Researcher: The surface this 93-residue minibinder covers is a patch of helices and neighbouring loops on ribonuclease VapC from Actinomycetes.

The target sequence is: MLADKSAFEWVLRDDHAAADFAEITSAPGSLVASCHLTALEIGYSARSHQDYLAKITGQKSLVWLPLTEEVMDRALTVQGILAERGGHRLPIPDLIIAATAEVHGATVLHVDSDYQTIAEITGQPQHRLRTS

The starting binder is: MEEYIKRAISIIIDYIKEYYGMPDEELEKARELLTKALQKAKNPQIFVLRFLAVLSEGKLTQDDIIEILEMGVDDESGDNNEVFDYAERLVNR

Modelled complex:
Amino acid sequence: MLADKSAFEWVLRDDHAAADFAEITSAPGSLVASCHLTALEIGYSARSHQDYLAKITGQKSLVWLPLTEEVMDRALTVQGILAERGGHRLPIPDLIIAATAEVHGATVLHVDSDYQTIAEITGQPQHRLRTS
Amino acid sequence: MEEYIKRAISIIIDYIKEYYGMPDEELEKARELLTKALQKAKNPQIFVLRFLAVLSEGKLTQDDIIEILEMGVDDESGDNNEVFDYAERLVNR
């Protein structure tokens, strides 16, 4: 499972999202992963040095999937397919995070309809966390 | 215990030392309690994220930190919702 910023934020704020996250990740051999881009986004949102260190410490406690050249090439290809449909303006982080999950064979865990839109093109597994 | 959990424990204890100034004797107690709580948690990754979130508010005392960890050790459900509901009340008192 590769969780994006929206998944991490909702898990902290909503008991239903936390329960869903726990249920999905409880299977033997399941792990929650992050990536450098998600960690950078979470660090960007921090409100103080203390908040920044706590958020980055939380991210560093996870497994990280590498942002490789193959991931970046795939993100660009998917953006091109979206452009054919008039929809290439999805946020760049969402494209890269979805490609990271796809290339490494992980399911995207999120609360962000952009990943559903991307999956309509790629067929990749994705799971929108339940929210209240 | 899996390596990412051991790494998380060490990172959290360093955070508490730096930002809460907990003495080494109390840090060892916190390390033991955190280890036990994570062994019992249904999802130790969620526990780590939620615990760091309440620590980041900067509103807990050293005694509050120990109390939260003790509640985590005593949490038979392993979902820790009651633990972190209490922690949020401490942050907001």

Modeller: Every structure here, and every rise, fall or standstill in binding, is a computational estimate rather than a measurement. Each round makes substitutions in the parent, the best binder so far.

Researcher: Tell me plainly whether aspartate 85 to tyrosine helps or harms binding.

Modeller: Neither, really, in the prediction, so the parent stays. Neither side chain makes steady contact with the target from this spot in the binder's fifth helix.

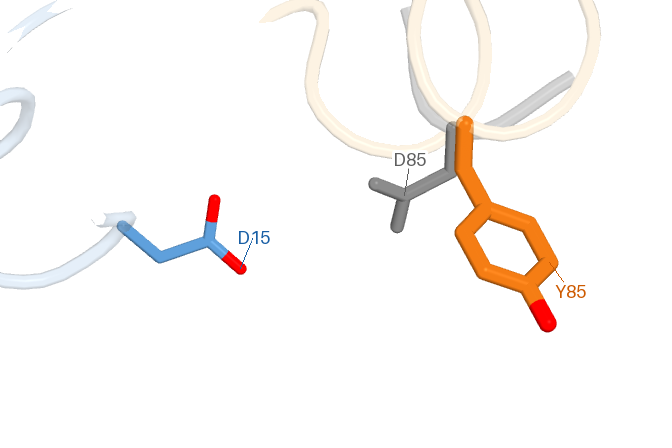
Aspartate 85 to tyrosine with target Asp15, showing the old side chain in gray, the new in orange and the target in blue. In every panel, a dashed line is a polar contact in that particular model; the discussion ignores those that don't recur across predictions.

Researcher: Is binding impaired by serine 56 to glycine?

Modeller: Not at all; predicted binding is enhanced, and glycine is carried forward. Both residues, in the binder's third helix, only graze target Gln50, Asp51 and Ala54, but binder Tyr20 gains a hydrogen bond to target Gln50. Removing the side chain may let the two surfaces settle together more comfortably.

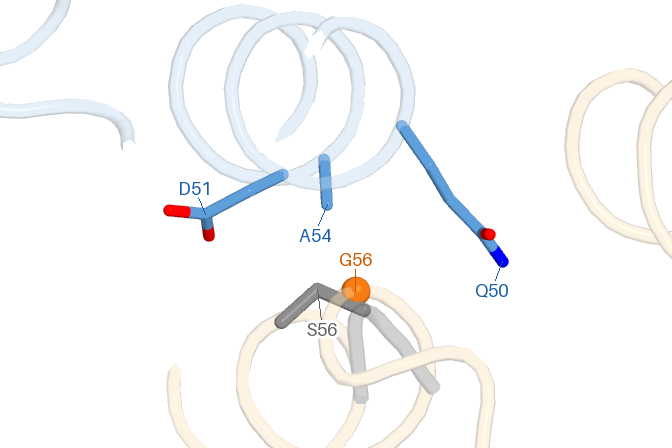
Serine 56 to glycine, with target Gln50, Asp51 and Ala54.

Researcher: Does isoleucine 11 to asparagine make the binder stickier?

Modeller: Yes, stickier as modelled, and this becomes the parent. Isoleucine in the first helix rests against target Thr57 and Ser61, whereas asparagine only brushes Thr57 and Lys60. An amide may suit those polar neighbours, though the contacts alone don't explain the gain.

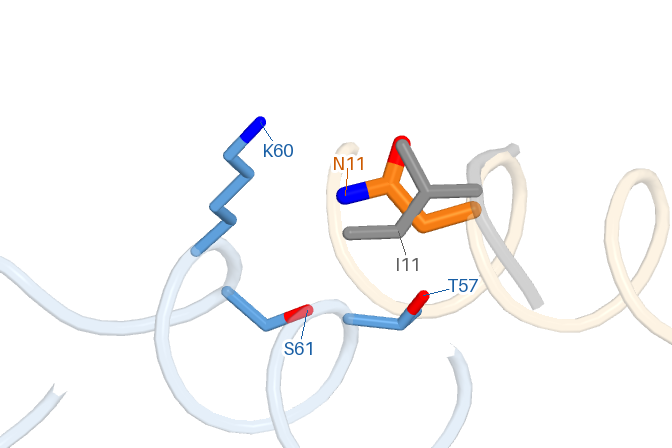
Isoleucine 11 to asparagine, with target Thr57, Lys60 and Ser61.

Researcher: Should I expect glutamine 45 to asparagine to boost binding?

Modeller: No, expect no change; glutamine stays. The shorter side chain in the third helix still touches target Val32, but loses the hydrogen bond to its backbone and the packing against target Leu62. Binder Arg7 gains a hydrogen bond to that leucine's backbone, which may compensate.

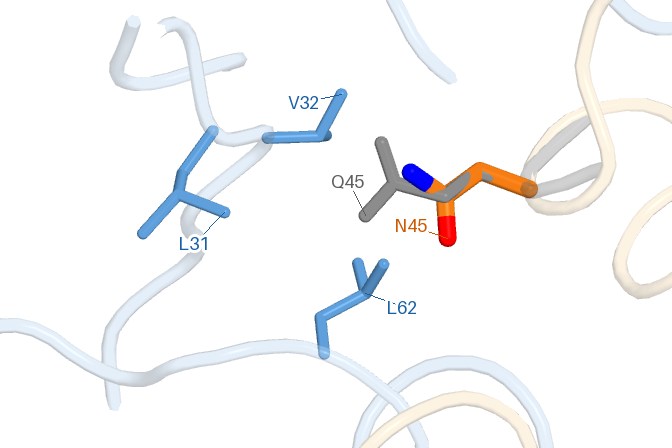
Glutamine 45 to asparagine, with target Leu31, Val32 and Leu62.

Researcher: Should arginine 50 to alanine be considered a gain-of-binding variant?

Modeller: No, it is computed to be neutral and isn't adopted. This third-helix arginine only skims target Leu12 and Asp15 in the parent, so there may be little to lose. Alanine still skims Leu12, while binder Ala53 stops packing against it.

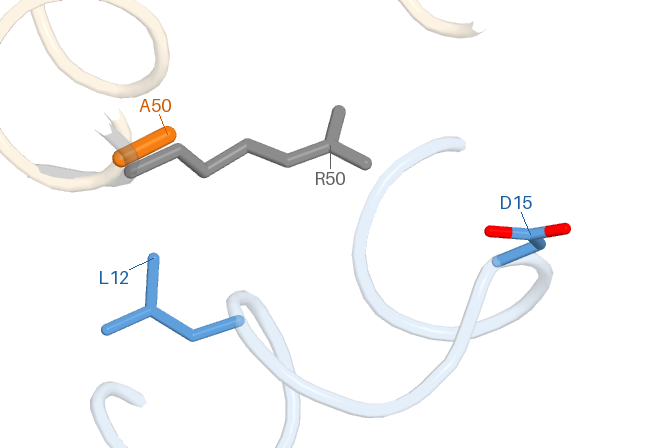
Arginine 50 to alanine, with target Leu12 and Asp15.

Researcher: Would you keep glycine 56 to asparagine or drop it?

Modeller: Drop it; predicted binding suffers. Asparagine hydrogen-bonds to target Asp51 and lies against Ala54, but binder Leu52 loses its contact with that alanine. Binder Tyr20 loses its bond to target Gln50, and binder Tyr15 switches from that glutamine's backbone to its side chain. Since glycine also outranks serine, a side chain here probably disturbs the surrounding fit.

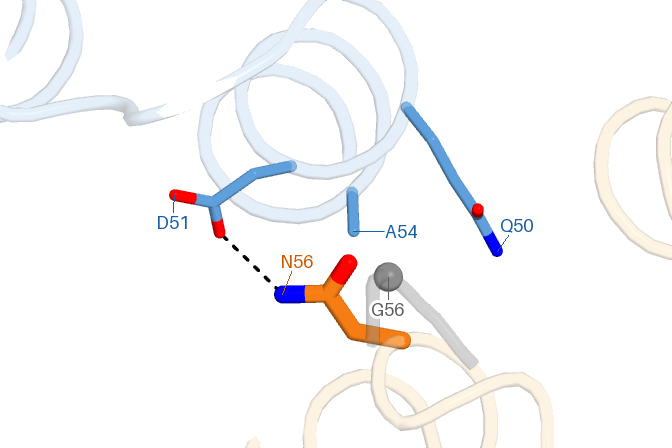
Glycine 56 to asparagine, with target Gln50, Asp51 and Ala54.

Researcher: Does isoleucine 46 to leucine help or harm?

Modeller: It helps, by the prediction, and leucine joins the parent. Isoleucine in the third helix contacts target Phe21 and Ala22. Leucine keeps only Phe21, while binder Asn43 gains a hydrogen bond to the backbone of target Ala22. Moving the side chain's branch outward may let the adjacent binder loop sit better.

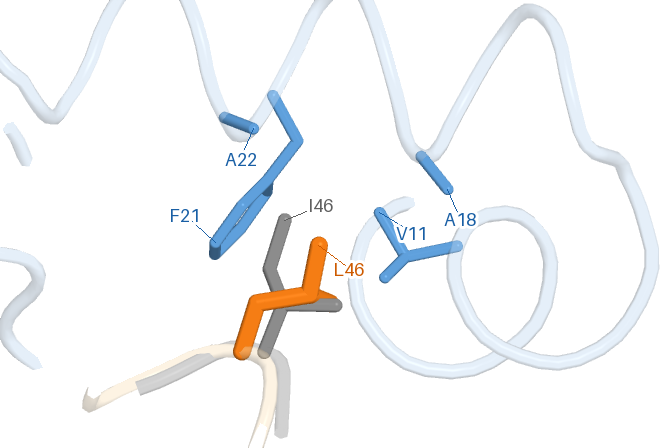
Isoleucine 46 to leucine, with target Val11, Ala18, Phe21 and Ala22.

Researcher: Is binding impaired by asparagine 43 to phenylalanine together with glutamate 57 to glutamine?

Modeller: No, modelled binding is preserved, and the parent stands. In the binder's loop, phenylalanine gives up hydrogen bonds to target Thr25 and the Ala22 backbone, keeps touching Ala22 and adds Ser26, possibly an even trade. Binder position 57, in the third helix, has no lasting contact in either version.

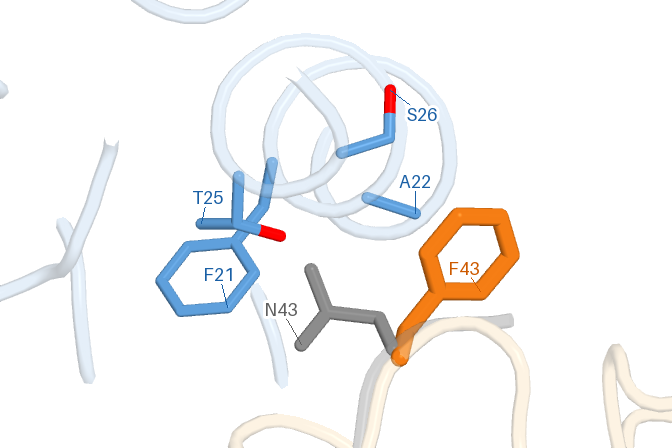
Asparagine 43 to phenylalanine, with target Phe21, Ala22, Thr25 and Ser26.

Researcher: Do tyrosine 19 to glutamine and asparagine 43 to serine make it stickier?

Modeller: Yes, the pair is predicted to be stickier, and both carry forward. In the first helix, Gln19 keeps contact with target Gln50 but loses the tyrosine's hydrogen bond to His49 and packing against Leu53. Binder Ser43 still bonds to target Thr25 and touches Ala22, without the backbone bond. Binder Asn11 gains a hydrogen bond to target Ser61, while binder Tyr20 and Leu55 lose theirs to Gln50. These contacts don't readily explain the improvement, and neither substitution can be credited alone.

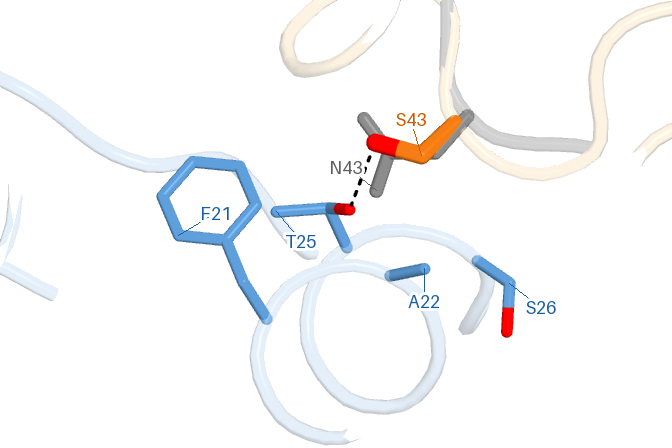
Asparagine 43 to serine, with target Phe21, Ala22, Thr25 and Ser26.

Researcher: Should I expect a boost from glutamate 25 to glycine with phenylalanine 84 to methionine?

Modeller: No, expect about the same binding, so neither is kept. These positions, in the binder's second and fifth helices, have no stable hold on the target before or after.

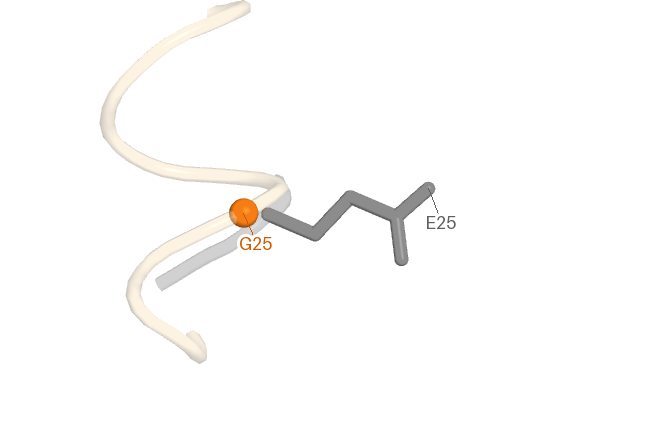
Glutamate 25 to glycine, with no target residue near enough to draw.

Researcher: Is tyrosine 15 to phenylalanine plus lysine 42 to arginine a gain-of-binding variant?

Modeller: No, this round is neutral in the prediction, and the parent stays. The first-helix ring still lies against target Leu53 and Ala54, but without its hydroxyl it loses the hydrogen bond to the Gln50 backbone. Binder Gln19 and the Gly58 backbone gain bonds to that target glutamine. In the loop, Arg42 leans on target Ser26, which lysine only brushes.

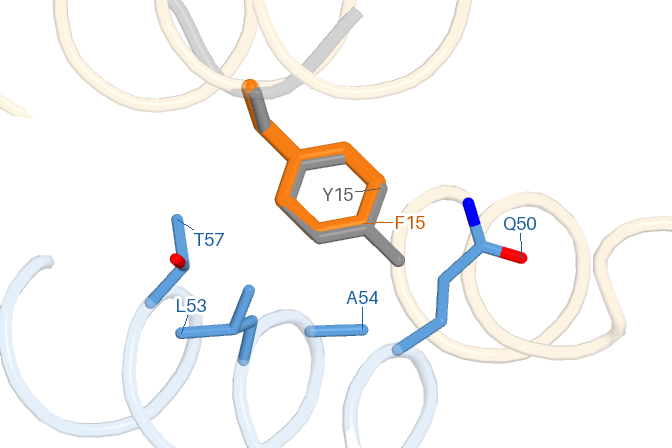
Tyrosine 15 to phenylalanine, with target Gln50, Leu53, Ala54 and Thr57.

Researcher: Would you keep or drop aspartate 64 to glutamate?

Modeller: Either way; computed binding doesn't shift, so aspartate remains. The longer acid in the fourth helix keeps the same charge and still finds no steady partner on the target.

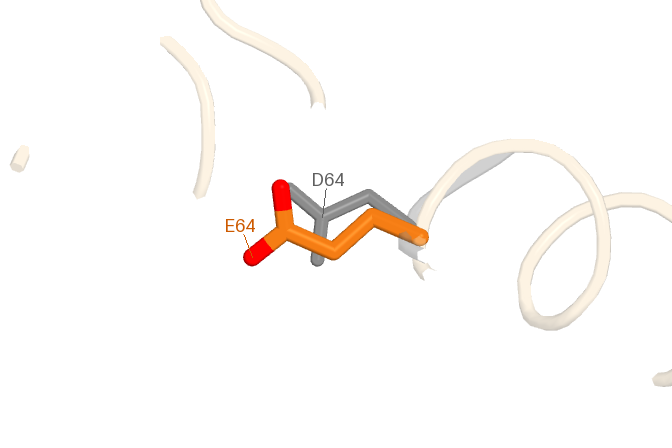
Aspartate 64 to glutamate, with no target residue near enough to draw.

Researcher: Tell me whether tyrosine 4 to tryptophan with arginine 7 to lysine helps or harms.

Modeller: Neither, as modelled, and the parent is unchanged. In the first helix, tryptophan settles against target Leu31, which tyrosine hardly reaches. Lysine keeps arginine's hydrogen bond to the backbone of target Lys60 but loses the one to Leu62. The effects may cancel, or both may be small.

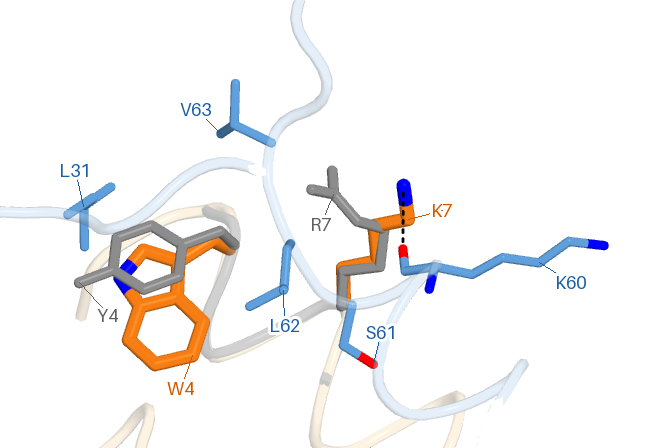
Tyrosine 4 to tryptophan and arginine 7 to lysine, with target Leu31, Lys60 and Leu62.

Researcher: Is binding impaired by alanine 53 to glutamate?

Modeller: No, it is predicted to be preserved, and alanine stays. From the third helix, glutamate keeps the contact with target Leu12 and adds salt bridges to target Arg47 and Lys55. It also approaches target Asp51, so repulsion and the cost of shedding water may offset the attraction.

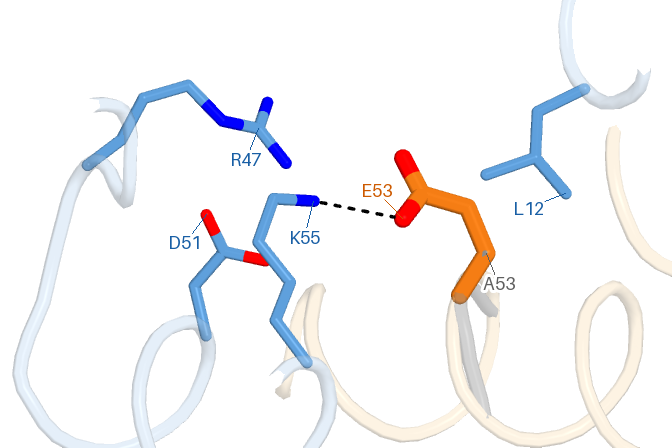
Alanine 53 to glutamate, with target Leu12, Arg47, Asp51 and Lys55.

Researcher: Does leucine 46 to tryptophan make the binder stickier?

Modeller: No, about equally sticky by computation, so leucine remains. In this parent it contacts target Val11, Ala18 and Phe21, and tryptophan adds Leu12 and Ala22. However, binder Ser43 shifts its packing from target Ala22 to Thr25, and binder Leu52 loses target Ala54. The large ring may gain contact at its neighbours' expense.

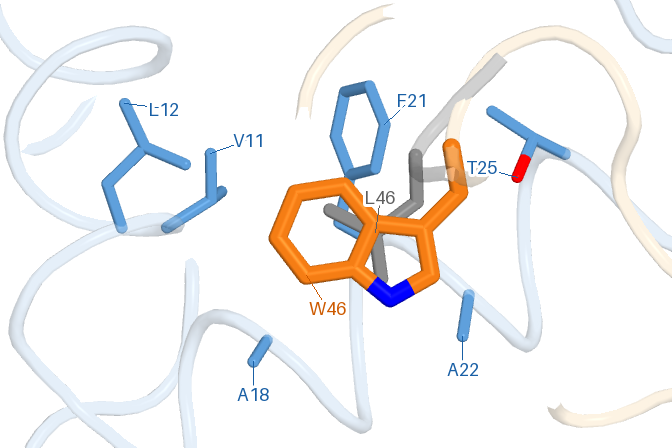
Leucine 46 to tryptophan, with target Val11, Leu12, Ala18, Phe21 and Ala22.

Researcher: Should I expect tyrosine 15 to phenylalanine alone to boost binding?

Modeller: No, expect no change, and tyrosine is retained. The ring again keeps target Leu53 and Ala54 and loses its bond to Gln50, while bonds from binder Gln19 and Gly58 appear to compensate. This suggests that lysine 42 to arginine also contributes little in the paired round.

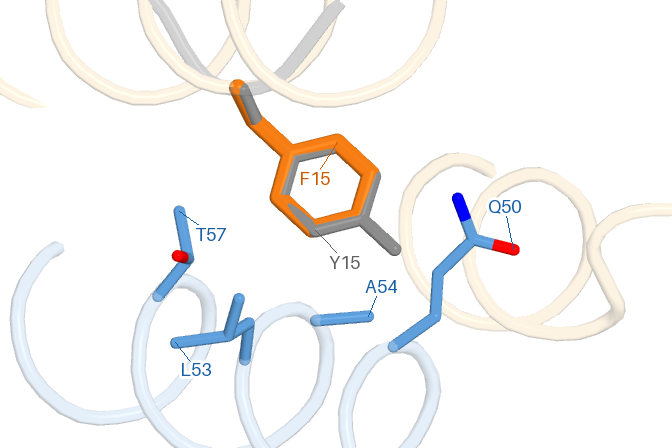
Tyrosine 15 to phenylalanine alone, with target Gln50, Leu53, Ala54 and Thr57.

Researcher: Which variant ranks highest overall?

Modeller: The one combining serine 56 to glycine, isoleucine 11 to asparagine, isoleucine 46 to leucine, tyrosine 19 to glutamine and asparagine 43 to serine. It ranks far above the start, with a confidently predicted interface.

Its sequence is: MEEYIKRAISNIIDYIKEQYGMPDEELEKARELLTKALQKAKSPQLFVLRFLAVLGEGKLTQDDIIEILEMGVDDESGDNNEVFDYAERLVNR

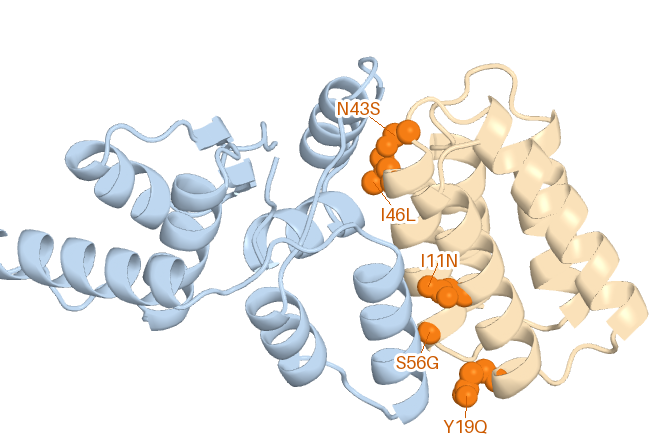
The final complex, with the target pale blue, the binder pale orange and side chains that differ from the start as orange spheres.

Researcher: What does this target want from a binder?

Modeller: The predictions favor a hydrophobic face on the binder's third helix: Leu46 against target Val11, Ala18 and Phe21, Leu49 against Phe8 and Gly58, Leu52 against Ala54 and Thr57, and Ala53 against Leu12. Leu49 and Leu52 are never varied, so their importance is inferred from contacts. Glycine ranks best among the residues tried at binder position 56.

Around that face, they favor polar partners: binder Arg7 and Gln45 bonding to target loop backbone, Asn11 to target Ser61, and Ser43 to target Thr25. Binder Gln19 rests against target Gln50, and Glu57 pairs with target Arg47. At binder position 15, either aromatic ring tried serves to cover target Leu53 and Ala54.

They argue against adding a side chain at binder position 56, even one that makes a hydrogen bond. They also show no reward for the substitutions away from the interface, for extra bulk at binder position 46, or for new salt bridges that bring an acid close to target Asp51.